Designing a minibinder for an Lrp/AsnC family transcriptional regulator from Euryarchaeota

Target sequence, possibly one domain of the regulator: MIAFILCVVQPGTEEDVIEKISNMKNVIEVHELYGEYDMIVKVNVKELGELDILTSSIRRVPGVQMSSTMIKK

Starting binder, 77 residues: NNEPSDKIKVIVEMDDKAKAAQWQAILNLMLEDWSPLTYKEAEETLEEFADLQGYAGNYDIELIDEDVFRVTIYEDQ

In silico complex, binder last:
């Protein structure tokens, strides 16, 4: 199941956040954005429980201020 | 017709042109990666994104050409 997680991070933490998120299990890609969101995270999980665990892990990374998740309908 | 398409694209229109450009890039990335999608699935994706951004009831989604949707966001306030 492919999902996308949009993140807002504290200015100056982008490189560290990208590094930490990129090393997480089930994270496929991390792309830096410029604007309201600072990055988009592509993930592949087996079910919604894994997605919840992963989003919680992302939000605990120092610098992550907000995340929003999109799932294929 | 409910046939999936791998060519669906979106144009985003709103007063904040920088925000519109970012939304357009994000949405086109998701639509491409989740391809193929039916027009219904694509429209539901666009609706969910706009709702998630806090614009529930304050946008229009229109098919303006073959495989091309336009999302218009009404930024009042």
């Amino acid at each position: 199941m492919i999902a996308f997680i949009l993140c807002v991070v504290q200015p100056g933490t982008e490189e560290d956040v990208i590094e930490k998120i990129s090393n997480m299990k089930n994270v496929i890609e991390v792309h830096e954005l410029y604007g309201e969101y600072d990055m988009i995270v592509k993930v592949n999980v087996k079910e919604l429980g894994e997605l919840d665990i992963l989003t919680s892990s992302i939000r605990r990374v120092p610098g992550v201020q907000m995340s929003s998740t999109m799932i294929k309908k | 017709n409910n046939e999936p398409s791998d060519k669906i694209k979106v144009i985003v229109e709103m007063d904040d042109k920088a925000k519109a450009a970012q939304w357009q890039a994000i949405l086109n990335l998701m639509l491409e990666d989740w391809s193929p999608l039916t027009y219904k699935e694509a429209e539901e994706t666009l609706e969910e994104f706009a709702d998630l951004q806090g614009y529930a009831g304050n946008y229009d989604i229109e098919l303006i050409d073959e495989d091309v949707f336009r999302v218009t966001i009404y930024e009042d306030q």

The site is a sheet bordered by loops. Target F4, L6, I40 and M70 form a hydrophobic middle, flanked by the target's L33 to Y37 loop and its lysines K42, K72 and K73. The binder lays two helices across this surface. Every structure and outcome here is a computer prediction, with nothing measured at the bench. Mutations are always in the binder, and target residues are labelled as such.

1. Problem: Are W23Y, W34F and E48Q together good or bad for predicted binding? Solution: Bad, so the starting design stays. In helix 1, Y23 keeps the hydrogen bond to target E36. F34, lacking tryptophan's ring NH and bulk, loses a hydrogen bond to the target I2 backbone and packing on target M70 and I71. Q48, in helix 2, trades contact with target K73 for a hydrogen bond to the target I71 backbone. The smaller ring at 34 is a plausible culprit.

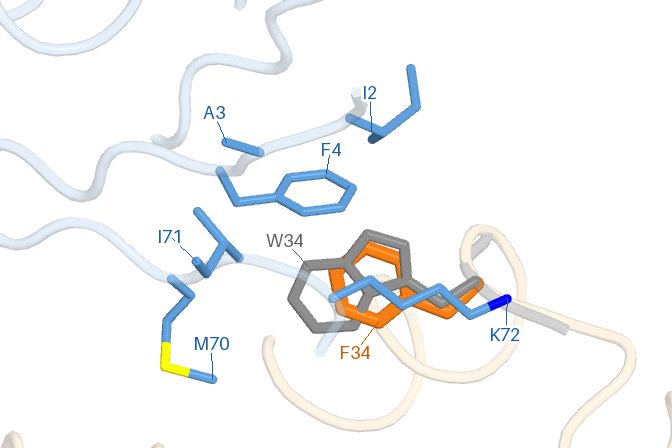
W34F beside target I2, F4 and M70, with the old side chain gray, the new one orange and target residues blue. Only one of the repeated predictions is pictured each time, with dashes for its possible hydrogen bonds; the text follows the consensus of the predictions, so the two can differ.

2. Problem: May I ask whether D6G, Q22N and W23Y are bad news for predicted binding? Solution: No, they are good news, and this mutant becomes the best design so far. In helix 1, the shorter N22 keeps hydrogen bonds to the backbone of target Y34 and Y37, dropping the one to target E36. Y23 hydrogen bonds to target E36 and adds packing against it and target Y37, which may explain the gain. Loop position 6 makes no lasting contact either way.

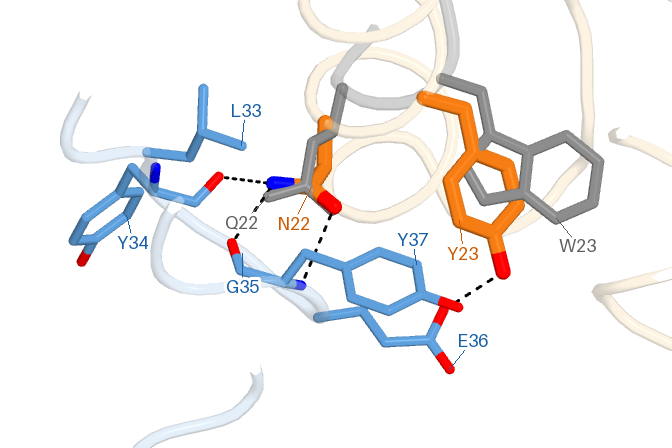
Q22N and W23Y at the target loop from L33 to Y37.

3. Problem: Relative to the best design so far, is the M30Y, F49L, L52Y mutant predicted to bind more tightly or more loosely? Solution: Far more loosely, and it is dropped. Beforehand, M30 in helix 1 rests on target F4 and M70, while F49 and L52 in helix 2 cover target L6, S68 and M70. The mutant cannot be placed reliably, perhaps because two bulky tyrosines crowd the hydrophobic middle.

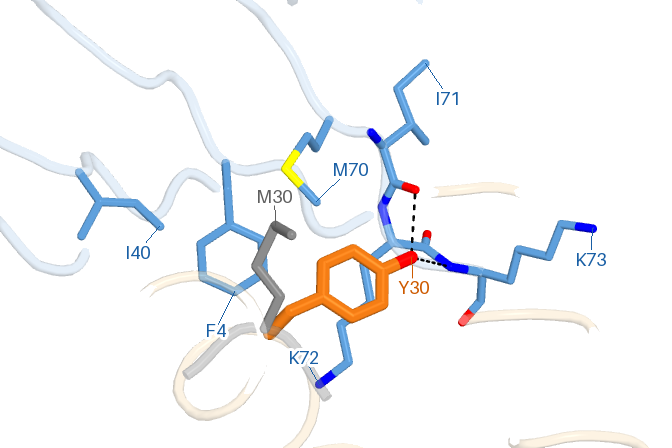
M30Y near target F4, I40 and M70.

4. Problem: What is the predicted binding outcome of N22K, I26L and Q53F? Solution: No meaningful shift, so they are not kept. K22 hydrogen bonds to the backbone of target E32 instead of Y34 and Y37. L26, in helix 1, meets target I40 rather than L6, L33 and Y37. F53, in helix 2, covers that vacated patch but gives up a hydrogen bond to target Y37, and Y23 loses its loop contacts. Gains and losses appear to cancel.

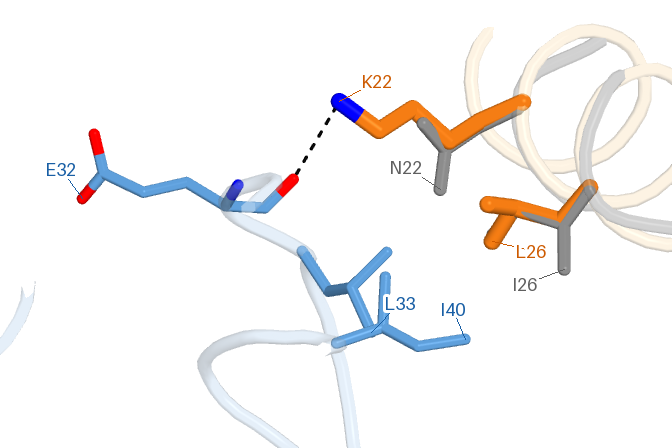
N22K and I26L with target E32, L33 and I40, the old binder overlaid on the new pose.

5. Problem: Say whether L31V, W34F and E48Q hurt or help predicted binding. Solution: They hurt badly and are discarded. F34 again leaves target M70 and I71, and neutral Q48 forfeits a salt bridge with target K73. Position 31 has no stable contact before or after, though valine may weaken helix 1. Both mutants pairing W34F with E48Q lose, but neither separates their effects.

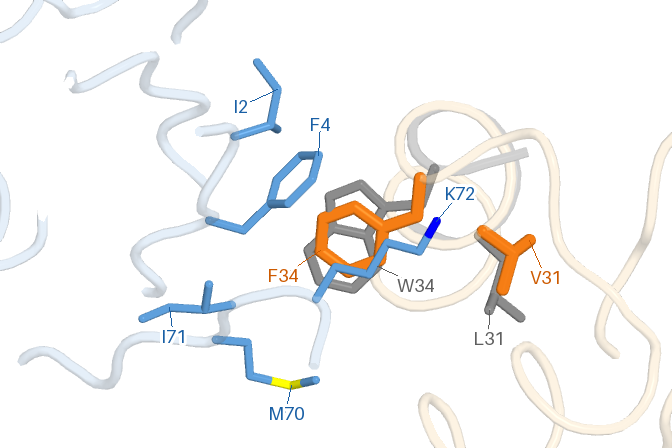
W34F and L31V with target F4, M70, I71 and K72.

6. Problem: Good or bad for predicted binding: I26D, D33A and E44S? Solution: Very bad, and none is kept. I26 lies against target L6, L33 and Y37, whereas D26 only grazes target L33. A33, in helix 1, loses the salt bridge to target K42, and S44, in helix 2, loses a faint touch on target K73. The binder shifts, and N22 loses its hydrogen bonds to the loop. Placing a charge against a hydrophobic patch is probably costly.

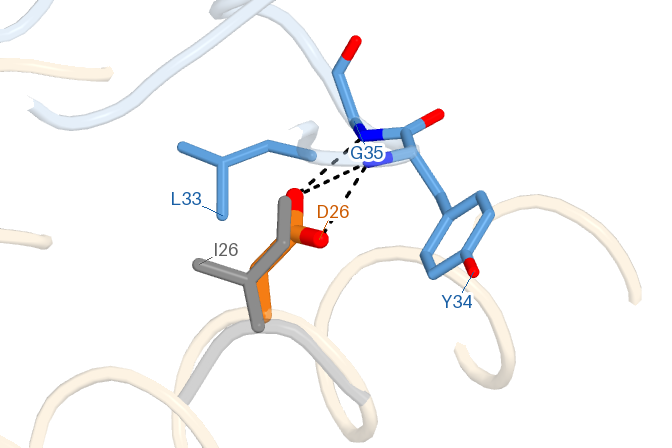
I26D with target L33, Y34 and G35, the old binder overlaid on the new pose.

7. Problem: Would you tell me whether Y23N, I26T and M30W are bad news for predicted binding? Solution: Yes, very bad news, so the best design so far stands. The original trio runs along helix 1 from target E36 and Y37 to target F4 and M70. No trustworthy arrangement emerges for the mutant. Smaller polar residues may leave gaps at 23 and 26 while tryptophan overfills 30.

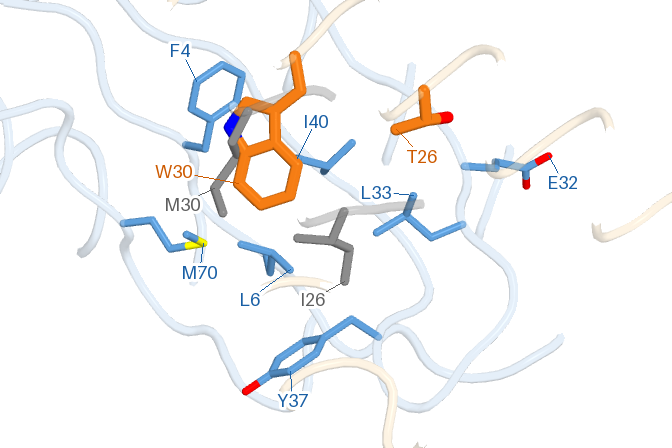
M30W and I26T among target F4, L6, L33 and M70.

8. Problem: Is the Y23R, I26M, E48D mutant predicted to be a tighter or a looser binder than the best design so far? Solution: Looser, and it is set aside. R23 forms a salt bridge with target E36 but loses tyrosine's packing on target E36 and Y37. M26 adds contact with target I40. The shorter D48 keeps its salt bridge to target K73 but no longer reaches target M70. The lost packing may outweigh the additions.

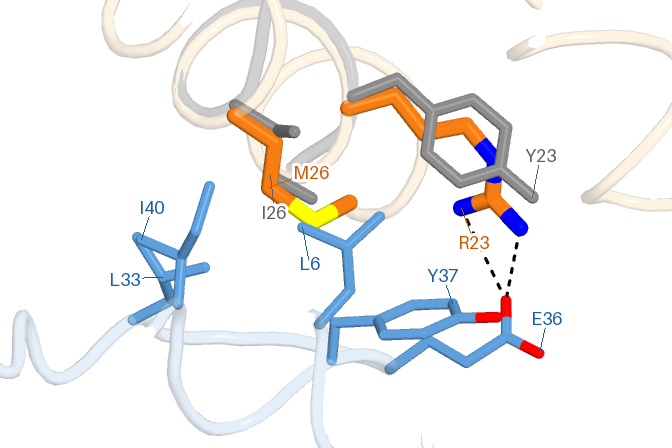
I26M and Y23R with target L33, E36, Y37 and I40.

9. Problem: What do N22K, D33Y and F49I do to predicted binding? Solution: They reduce it greatly and are rejected. The mutations replace N22, which bonds to the target loop backbone, D33, which pairs with target K42, and F49, which touches target L6. The new placement is too uncertain to read. Since N22K is tolerated in mutant 4, suspicion leans toward the other two.

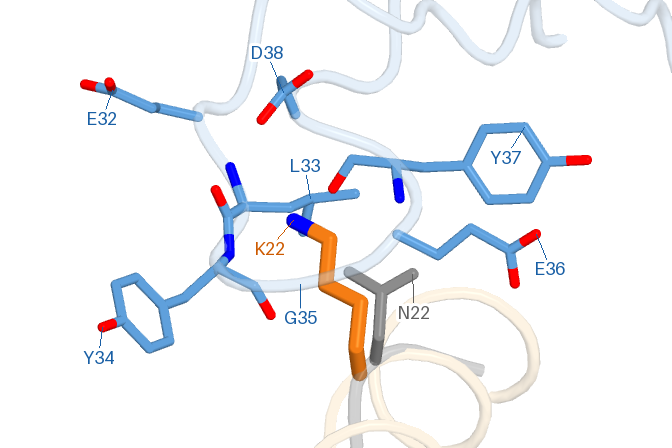
N22K near target E32 to D38, the mutant overlaid on the earlier pose.

10. Problem: Say whether L29F, D33G and E44R help or hurt modelled binding. Solution: They help, and all three are carried forward. In helix 1, L29 touches only target H31, whereas F29 also spreads over target F4, E29, I40 and K42. G33 surrenders the salt bridge to target K42, R44 hydrogen bonds to the target K73 backbone, and W34 regains its bond to the target I2 backbone. The broad aromatic contact may more than repay the lost charge pair.

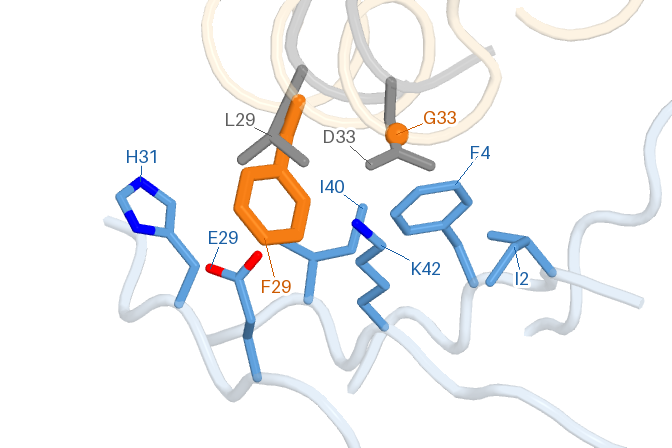
L29F and D33G beside target F4, H31, I40 and K42.

11. Problem: Are A18K, R44E and A50L good or bad for predicted binding? Solution: Neither, so mutant 10 remains the best design so far. K18, in helix 1, gains a contact with target G35, E44 loses the hydrogen bond to target K73, and position 50 in helix 2 still has no lasting contact. Unless the effects offset one another, arginine at 44 seems to contribute little.

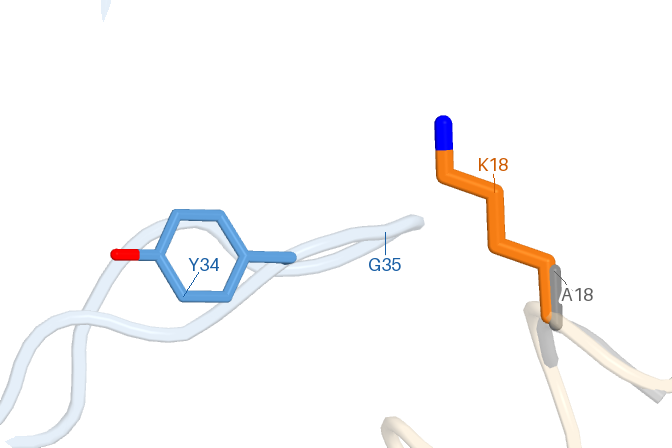
A18K near target Y34 and G35.

12. Problem: May I ask whether W34Y, E41S and R44L are bad news for modelled binding? Solution: Yes, very bad news, and they are dropped. W34 nestles among target I2, F4, M70, I71 and K72, while E41 and R44 in helix 2 make polar links to target K72 and K73. The mutant has no dependable placement. As with phenylalanine, a smaller ring at 34 may fill the space poorly, though losing the E41 salt bridge could also matter.

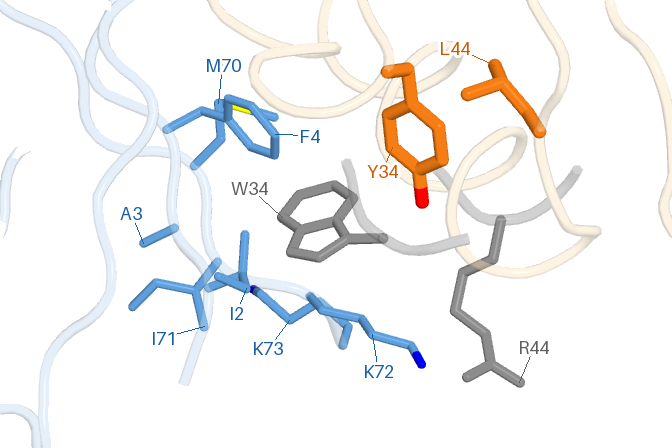
W34Y and R44L with target I2, F4, K72 and K73, the mutant overlaid on the earlier pose.

13. Problem: Against the best design so far, is the I26Y, F29Q, E41L mutant expected to be tighter or looser? Solution: Far looser, so it goes no further. It gives up the compact I26 on target L6, L33 and Y37, the F29 ring on the sheet, and the E41 salt bridge to target K72. Where it sits is unclear, so crowding by tyrosine at 26 is only one possible cause.

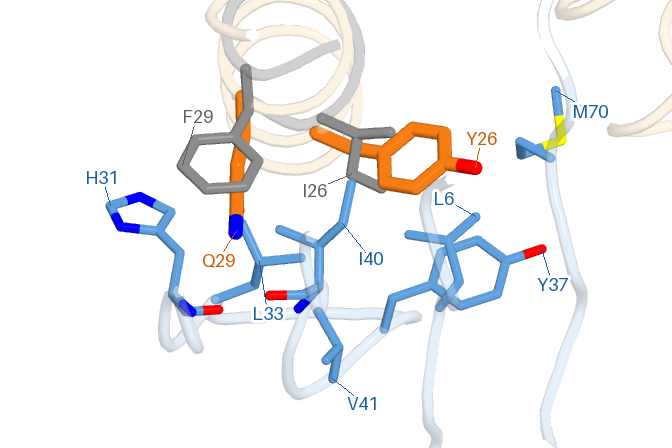
I26Y and F29Q with target L6, H31, L33 and I40, the mutant overlaid on the earlier pose.

14. Problem: What is the computed binding outcome of G33Q, L37F and L52V? Solution: A reduction, and mutant 10 stays. Q33 gains packing on target F4 and a hydrogen bond to target K42, and loop residue 37 still rests on target K72. The shorter V52, however, only brushes target M70, where leucine packs, and E41 loses its salt bridge to target K72. These losses may tip the balance.

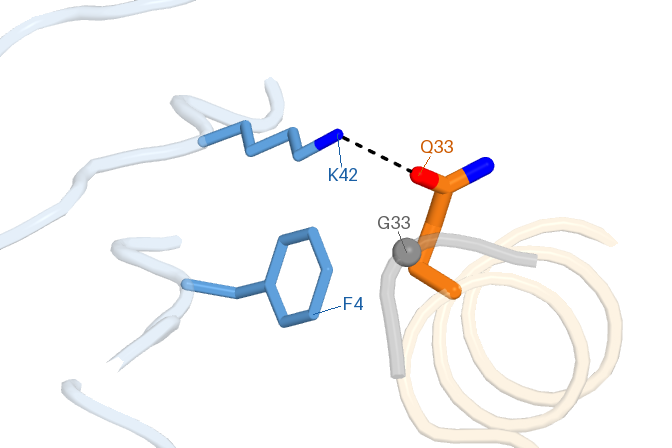
G33Q beside target F4 and K42.

15. Problem: Say whether F29E, G33D and E66D hurt or help predicted binding. Solution: They help, giving a new best design so far. Binder E29 and the restored D33 both form salt bridges with target K42. Binder E29 covers less of the sheet than phenylalanine and sits near the like charge of target E29, but still lies against target F4. Loop position 66 stays out of contact, while N22 and Y23 rearrange around target Y34. Two acids sharing one lysine plausibly explain the gain.

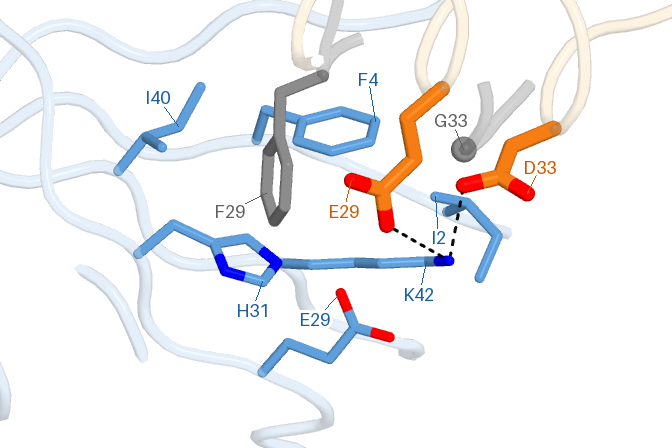
F29E and G33D with target F4, E29 and K42.

16. Problem: Good or bad for predicted binding: Y23S, I26Q and L52F? Solution: Very bad, and they are not adopted. Beforehand, Y23 lies on target L33 and Y34, I26 on target L33 and I40, and L52 on target S68 and M70. The mutant's contacts cannot be assigned with confidence. Polar residues at 23 and 26 probably strip away hydrophobic packing, and phenylalanine may fit poorly at 52.

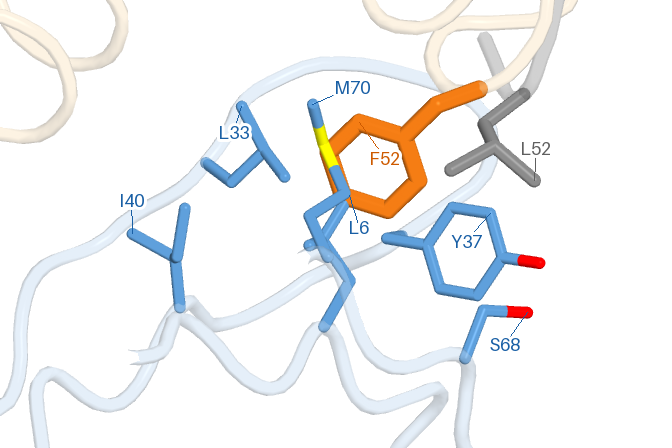
L52F near target L6, S68 and M70, the mutant overlaid on the earlier pose.

The best design overall is mutant 15, predicted to bind far better than the start. Its net mutations are D6G, Q22N, W23Y, L29E, E44R and E66D.

Final sequence: NNEPSGKIKVIVEMDDKAKAANYQAILNEMLEDWSPLTYKEAERTLEEFADLQGYAGNYDIELIDDDVFRVTIYEDQ

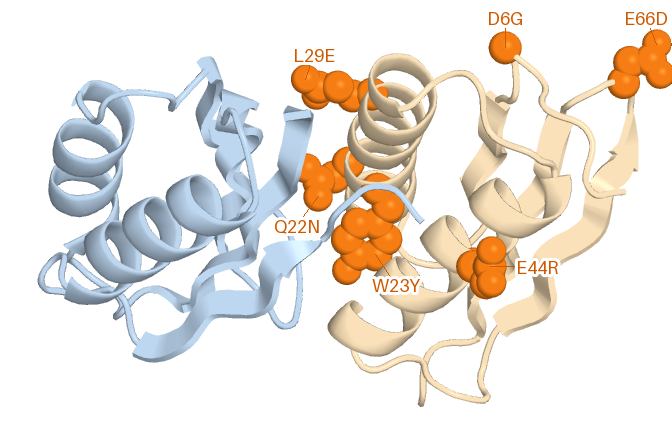
The final complex, with the target pale blue, the binder pale orange and side chains that differ from the start as orange spheres.

What does this target want from a binder? Because the mutations come in groups, each preference is an inference. The predictions favor a hydrophobic core: I26 on target L33 and I40, M30 on target F4 and M70, and F49 and L52 around target M70. They favor tryptophan at 34, which both fills the space beside target F4 and hydrogen bonds to the target I2 backbone.

At the edges, they favor N22 and Y23 bonding to the backbone around target Y34, E48 pairing with target K73, and acids at 29 and 33 facing target K42. Phenylalanine at 29 with glycine at 33 is a workable but less favored alternative. The predictions argue against smaller rings at 34, bulky aromatics at 30, polar or charged residues at 26, and replacing L52 with either valine or an aromatic.